The target was a SWIM-type domain-containing protein from Actinomycetota, or possibly one domain of it. Its site was a mostly helical surface, where acidic side chains accompanied a tryptophan and several small nonpolar residues. The binder was a helical minibinder of 71 residues. All structures and binding outcomes here were computed, and none was measured.

Target sequence: MTAADDPALAATYLWFERHSGWAPPDEDTLADWVADGVCRCPDDCLVATDGTCAHGLATWWRVLVDLEDGGPGARRTPTARPKKT

Starting binder: SNPSSSARRMRLIRLLRRVIRKAKKKLRRLMRMLREAAAKGDSRRRIMELRIKIIEYKDLLEYLHRMLKAQ

Structure prediction before any mutation:
Amino acid sequence: MTAADDPALAATYLWFERHSGWAPPDEDTLADWVADGVCRCPDDCLVATDGTCAHGLATWWRVLVDLEDGGPGARRTPTARPKKT
Amino acid sequence: SNPSSSARRMRLIRLLRRVIRKAKKKLRRLMRMLREAAAKGDSRRRIMELRIKIIEYKDLLEYLHRMLKAQ
């Protein structure tokens, strides 16, 4: 699933543009959360690992998997035209 | 197909294997706890709670293995 097909991921990337001072969790923290079946979103809500928080944001796990799995740039979406910069 | 894409994929694979290892350890602990609770004759509610957690961890591991296979 790509960010174009996933409203929570899209909302999360927009959230990053509007907020500063955030940082992803370190790898050990992320692994501990996910191994417990949970994960925080960038706004610190604790939900299911592959879930969406009440604010509509994807968990850090979903964000990092999307980015490491190629992200928006590696998986071409069938958009009508390239995004304006 | 380029080095940076391969490097990102390998980082994700390592992370997935680490999380799977941690989740498997937690599942083994829960299964041991269920066996002990059953042997002691613990309450039906306690047995059900353990069974539910075991199902949740099995579902989590299935998800993680699918993610690993996709790499």

At the start, binder helix 1 lay along the target from Glu27 to Asp36 and also reached Trp61 and Glu68. Helix 2 met target Ala35 to Gly37, Trp61 and Val65. Each step was compared with the parent, the best design so far, which was replaced only when a variant ranked higher.

Step 1, L16F, changed a helix 1 leucine that rested against target Trp61. The predicted result was much looser binding. No reliable bound arrangement emerged, so new contacts could not be read. A rigid phenyl ring may have been too bulky beside the tryptophan.

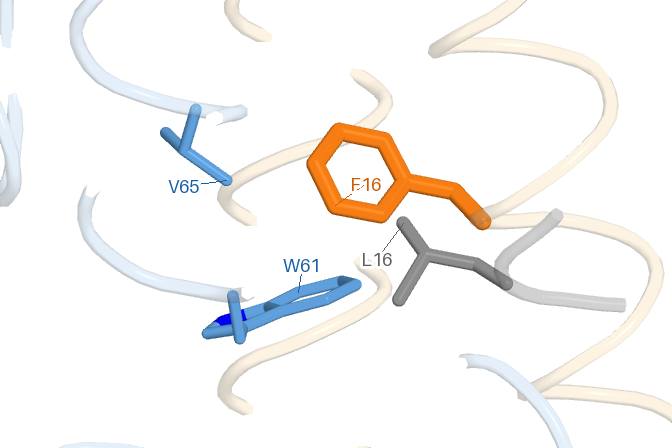
L16F near target Trp61 and Val65, with the old side chain gray, the new one orange and target residues blue. These views use one predicted model apiece and draw its polar contacts as dashes; the text goes by what most predictions agree on, which may be fewer bonds.

Step 2, Y63T, replaced a helix 2 tyrosine that both touched target Trp61 and hydrogen-bonded to it. Modelled against the target, the variant showed a large loss in affinity. Its placement was uncertain. Threonine retained a hydroxyl, but presumably lacked the reach and broad surface of the ring.

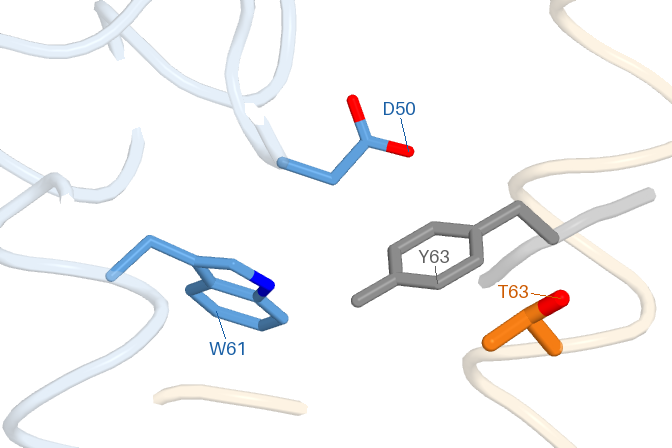
Y63T with target Asp50 and Trp61.

Step 3, K26E, reversed the charge of a helix 1 lysine that lay against target Ala35 and formed a salt bridge with Asp36. This binder was expected to bind far less avidly than the parent. It had no dependable pose, plausibly because the new carboxylate repelled the aspartate.

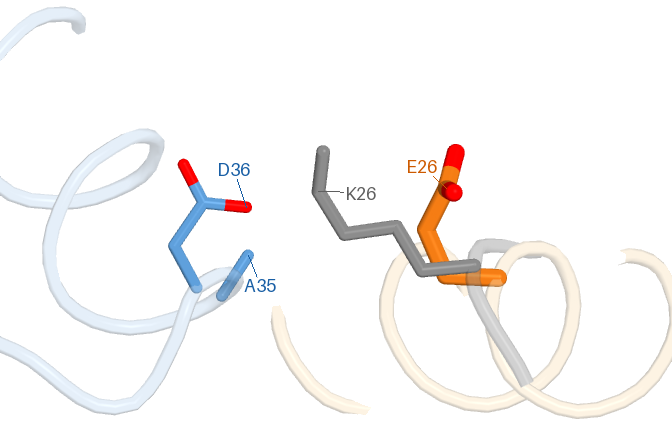
K26E, laid onto the parent's pose, with target Ala35 and Asp36.

Step 4, L15D, altered a helix 1 leucine nestled among target Glu27, Ala31 and Trp61. All told, the variant was predicted to bind much more weakly. The model could not settle on a complex. Aspartate probably removed nonpolar packing while bringing a negative charge close to Glu27.

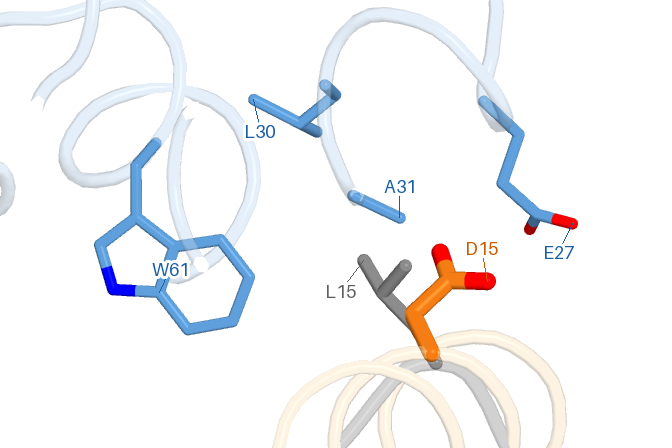
L15D, laid onto the parent's pose, with target Glu27, Leu30, Ala31 and Trp61.

Step 5 was L12H/V19L/L64K. In binder helix 1, Leu12 touched target Glu68, and Val19 touched target Ala31, Val34 and Ala35. In helix 2, Leu64 met target Trp61. Together the substitutions were predicted to leave the binder holding far less tightly. No trustworthy pose remained. Two leucines had become polar and a valine had grown, but the harm could not be assigned to any one change.

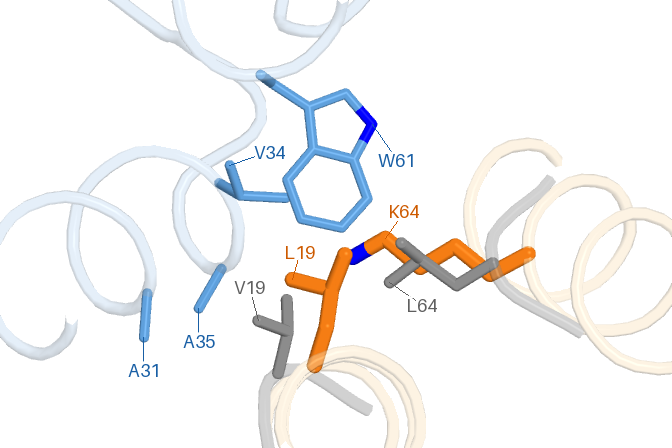
V19L and L64K, laid onto the parent's pose, with target Ala31, Val34, Ala35 and Trp61.

Step 6, L12D, changed only the leucine beside target Glu68. The computed outcome was a steep drop in affinity. The binding geometry was unresolved, though repulsion from the glutamate and loss of the leucine's nonpolar bulk were both plausible causes.

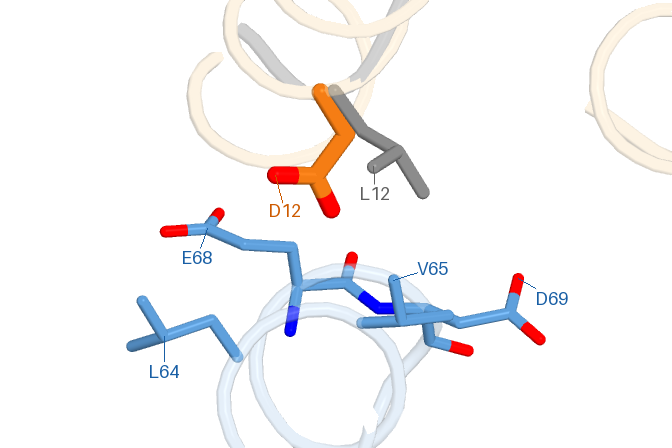
L12D, laid onto the parent's pose, with the target's Leu64, Val65, Glu68 and Asp69.

Step 7, L64S, shortened the helix 2 leucine that leaned on target Trp61. The binder with serine was predicted to bind much less avidly than the parent. It could not be placed with confidence. Being small, polar and a poorer helix former, serine may have weakened either the packing or the helix itself.

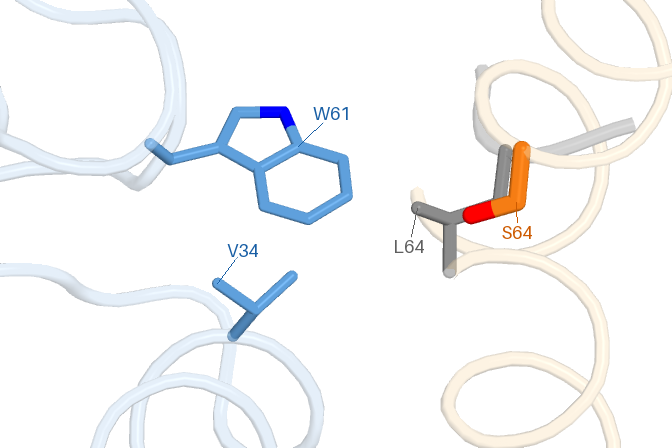
L64S, laid onto the parent's pose, with target Val34 and Trp61.

Step 8, K26Y, returned to the lysine next to target Ala35 and Asp36. Overall, modelled binding was far weaker. No clear pose was found. The salt bridge was no longer possible, and the large ring perhaps could not fit well enough to offer a polar contact in its place.

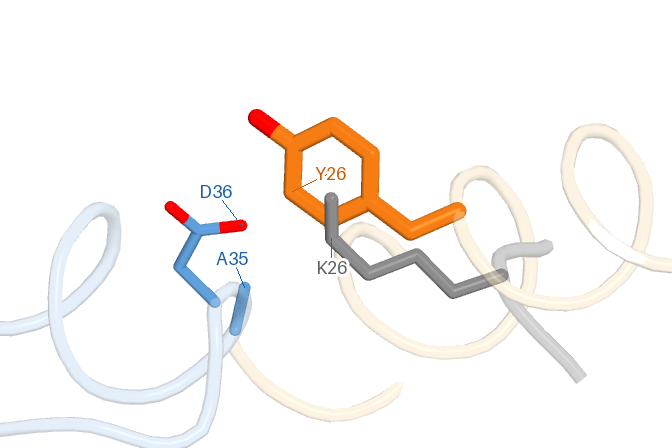
K26Y with target Ala35 and Asp36.

Step 9 was R8N/Y57K/Y63I. Binder Arg8, in helix 1, touched target Glu68. In helix 2, Tyr57 hydrogen-bonded to target Asp36 and the Ala35 backbone, and Tyr63 to target Trp61. The combination was expected to loosen binding greatly. The complex became uncertain. Loss of the ring at position 63 echoed step 2, although the other substitutions could also have contributed.

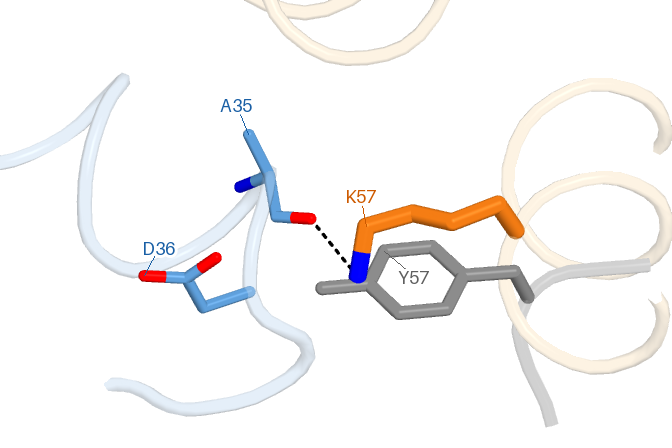
Y57K with target Ala35 and Asp36.

Step 10, V19W/K22Y/K26Y, ran along one face of helix 1. The valine sat on target Ala31, Val34 and Ala35, while the lysines paired with target Asp32 and Asp36, respectively. Against the target, the variant showed a large predicted loss in affinity. It lacked a credible pose. Three aromatic side chains may have crowded the target helix, but K26Y alone had already been enough for a large loss.

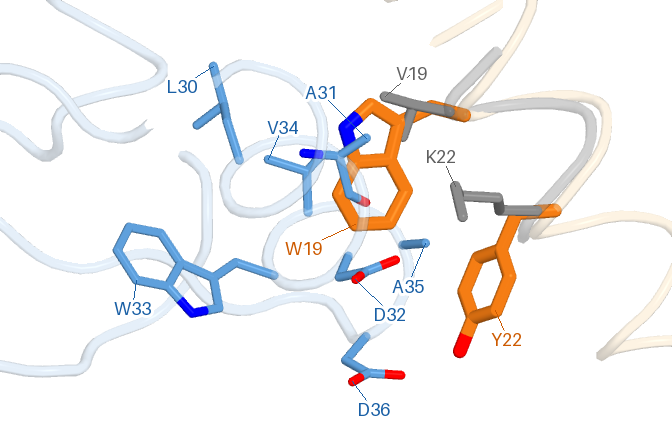
V19W and K22Y, laid onto the parent's pose, with target Leu30 through Asp36.

Step 11, L12A, trimmed the leucine at target Glu68 to a methyl side chain. This binder was expected to bind far less avidly than the parent. Again its position was poorly defined. Since alanine added no charge, repulsion alone could not account for both single substitutions here, and the leucine's bulk probably mattered.

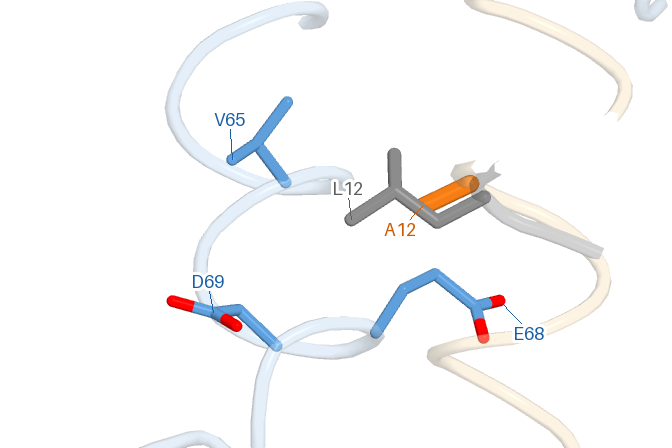
L12A, laid onto the parent's pose, with target Val65, Glu68 and Asp69.

Step 12, L60V, shortened a helix 2 leucine that lay over target Ala35 and the loop residue Gly37. All told, the variant was predicted to bind much more strongly, and it became the parent. Valine touched only Ala35. Elsewhere, binder Lys26 lost its contact with target Ala35, binder Tyr57 its hydrogen bond to that residue's backbone, and binder Leu64 its contact with target Trp61. These losses did not explain the gain. Possibly a shorter side chain fitted more comfortably against the end of the target helix.

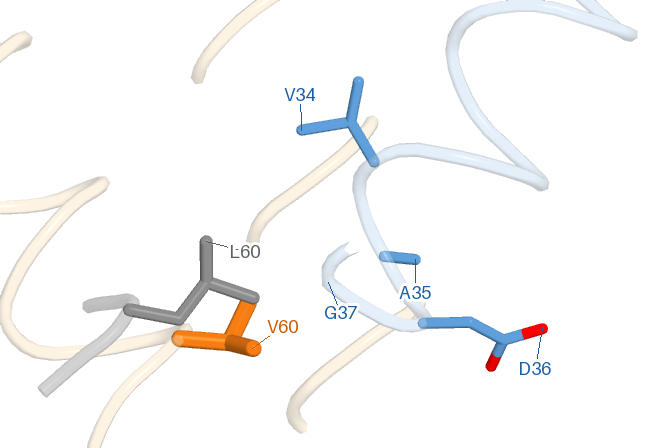
L60V with target Val34, Ala35, Asp36 and Gly37.

Step 13, R18K, changed a helix 1 arginine that, in this parent, lay against target Glu27 and formed salt bridges with Glu27 and Asp28. The substitution was predicted to tighten binding and was carried forward. Lysine kept both bridges and rested on target Ala31 instead. Its slimmer tip may have sat more easily at this acidic pair.

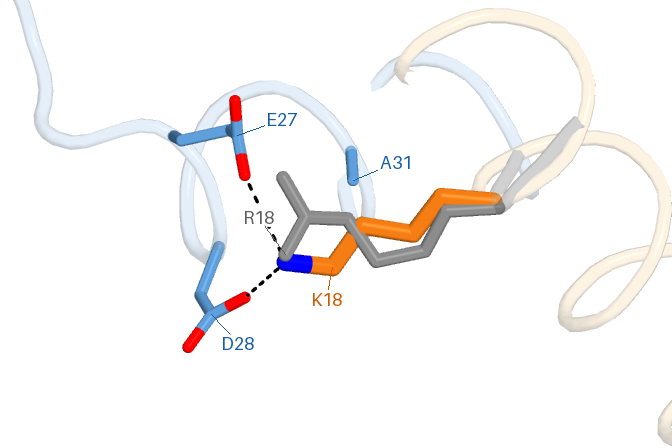
R18K with target Glu27, Asp28 and Ala31.

Step 14, L16I, exchanged the leucine on target Trp61 for its isomer. The computation showed essentially no change in affinity, so the parent stayed. Isoleucine still met Trp61, binder Leu64 regained its contact there, and binder Tyr57 touched target Ala35. Set beside L16F, this suggested that position 16 accepted an aliphatic side chain of leucine's size with either branching.

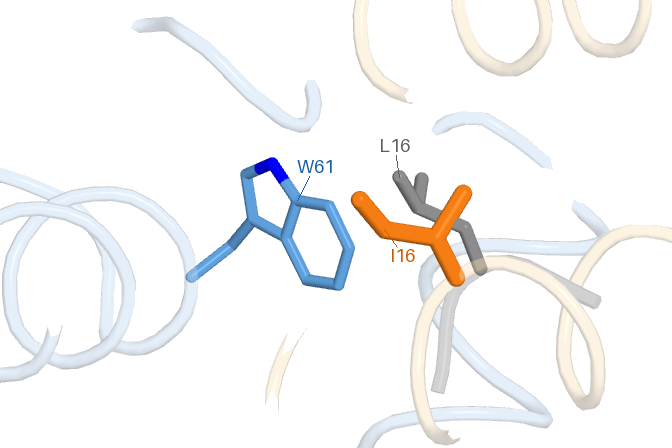
L16I with target Trp61.

Step 15, K26N, replaced the lysine paired with target Asp36 by a neutral amide. This binder was expected to bind about as avidly as the parent and was not kept. Asparagine hydrogen-bonded to target Asp36 and the Ala35 backbone, while binder Val60 lost touch with Ala35. Hydrogen bonds from a compact side chain could apparently stand in for the salt bridge.

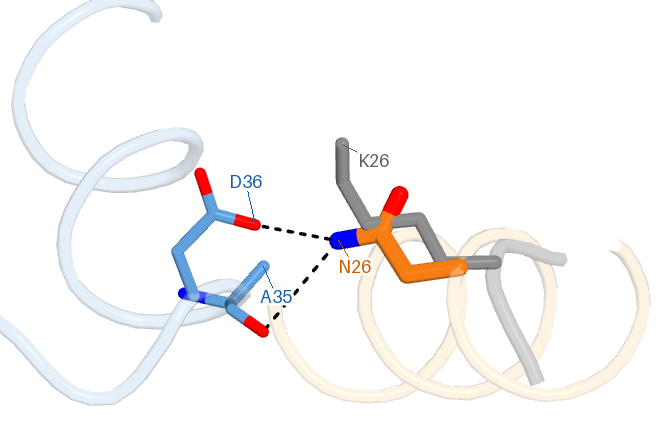
K26N with target Ala35 and Asp36.

Step 16, K22H, altered a helix 1 lysine that touched target Ala31 and formed a salt bridge with Asp32. On the whole, predicted binding was much weaker. Histidine kept the Ala31 contact but not the bridge. Binder Leu15, Lys26 and Leu64 gained contacts with target Leu30, Ala35 and Trp61, respectively, without making up the difference. Shorter and mostly uncharged, histidine was probably a poor partner for the aspartate.

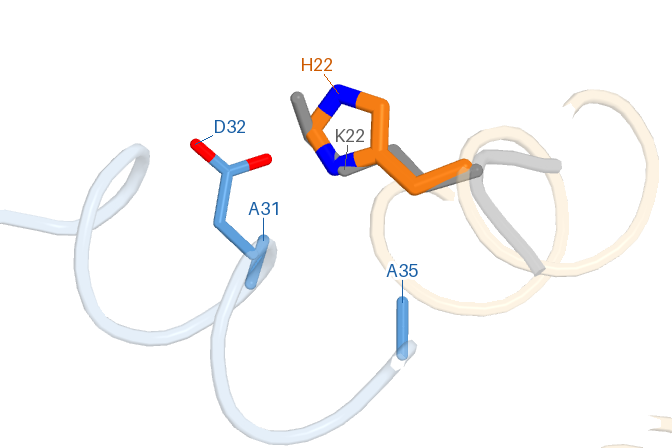
K22H with target Ala31, Asp32 and Ala35.

Step 17, A23M, lengthened a helix 1 alanine that sat against target Ala35. In the prediction, this left the binder holding far less tightly. No convincing complex formed. Facing alanines allow helices to approach closely, and methionine probably needed more room than there was.

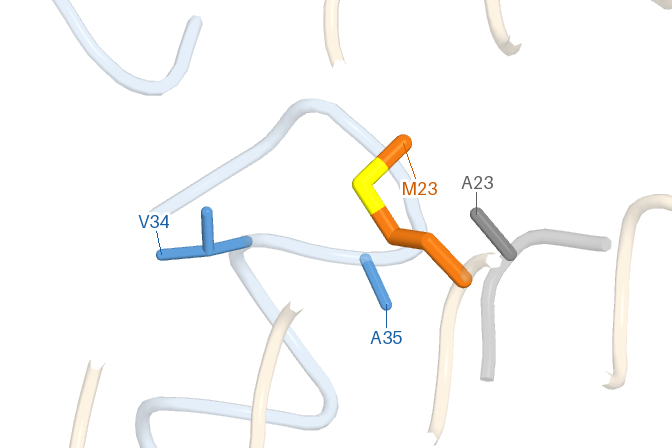
A23M with target Val34 and Ala35.

Step 18 was S5K/V19I/V60N. Binder Ser5, early in helix 1, had no lasting contact with the target. Binder Val19 touched target Ala31, Val34 and Ala35, and binder Val60 touched Ala35. The variant showed a computed gain in affinity and became the parent. Lys5 likewise found no steady partner. Ile19 kept the valine's contacts and also reached target Trp61, while Asn60 hydrogen-bonded to the backbone of target Val34 and Ala35 and lay against Gly37. Backbone groups at a helix end often lack partners, which could suit an amide. The added packing and hydrogen bonds were both plausible contributors, but no substitution was tested alone.

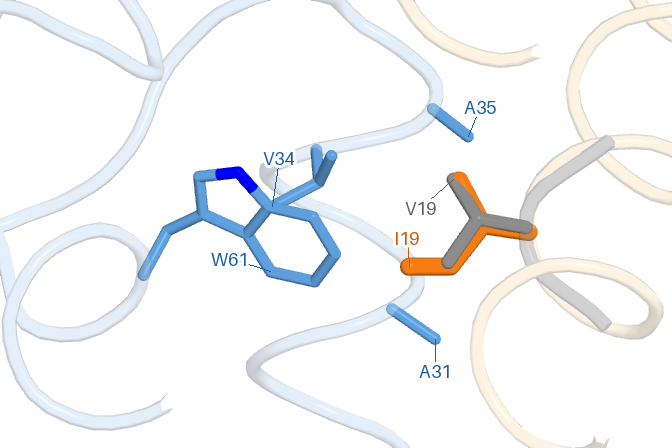
V19I with target Ala31, Val34, Ala35 and Trp61.

Step 19, Y63F, removed the hydroxyl from a tyrosine that now rested on target Asp50 and hydrogen-bonded to Trp61. This binder was predicted to bind about as avidly as the parent, which was retained. Phenylalanine lay against target loop residues Thr49 and Asp50. Binder Met67 gained a contact with target Trp61, and binder Leu15 lost one. Together with Y63T, this implied that the ring mattered more than its hydrogen bond.

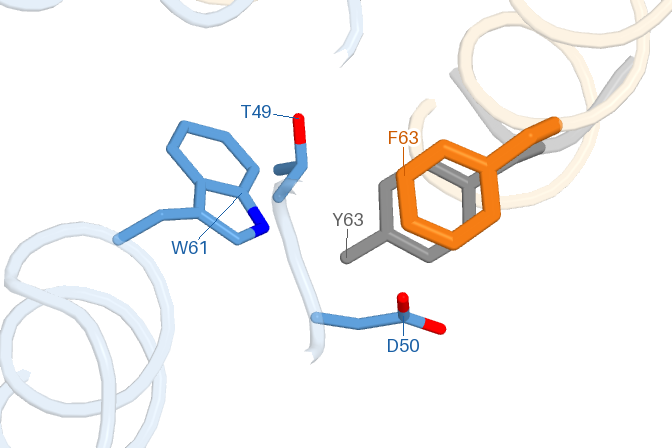
Y63F with target Thr49, Asp50 and Trp61.

The best design of the series came from step 18. It differed from the start by S5K/R18K/V19I/L60N, ranked far above it in predicted binding, and had a confidently modelled interface.

Final binder: SNPSKSARRMRLIRLLRKIIRKAKKKLRRLMRMLREAAAKGDSRRRIMELRIKIIEYKDNLEYLHRMLKAQ

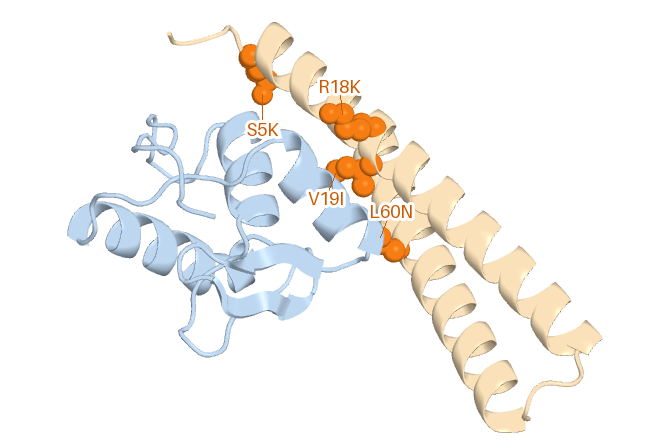
The final complex, with the target pale blue, the binder pale orange and side chains that differ from the start as orange spheres.

The predictions favored a binder with closely fitted nonpolar residues on helix 1: Leu15 and either leucine or isoleucine at 16 against target Trp61, isoleucine at 19 (tested only in combination) over target Ala31, Val34 and Ala35, and a small Ala23 opposite Ala35. For the target's acids, they favored lysine at 18 for Glu27 and Asp28, lysine at 22 for Asp32, and lysine or asparagine at 26 for Asp36. Binder Arg8 and Arg11 met target Glu68, binder Tyr57 met Asp36, and binder Met67 met Val65, though none was varied alone. On helix 2, the preference was for an aromatic ring at 63 and something smaller than leucine at 60, either valine or, in the best combination, an asparagine that bonded to the target backbone.

The changes to avoid, by the same predictions, were acids at binder positions 12, 15 and 26, bulkier side chains at 16, 23 and 26, and loss of the positive charge at 22. Shrinking binder Leu12 or Leu64 was also disfavored, even though neither kept a steady target contact in the final complex.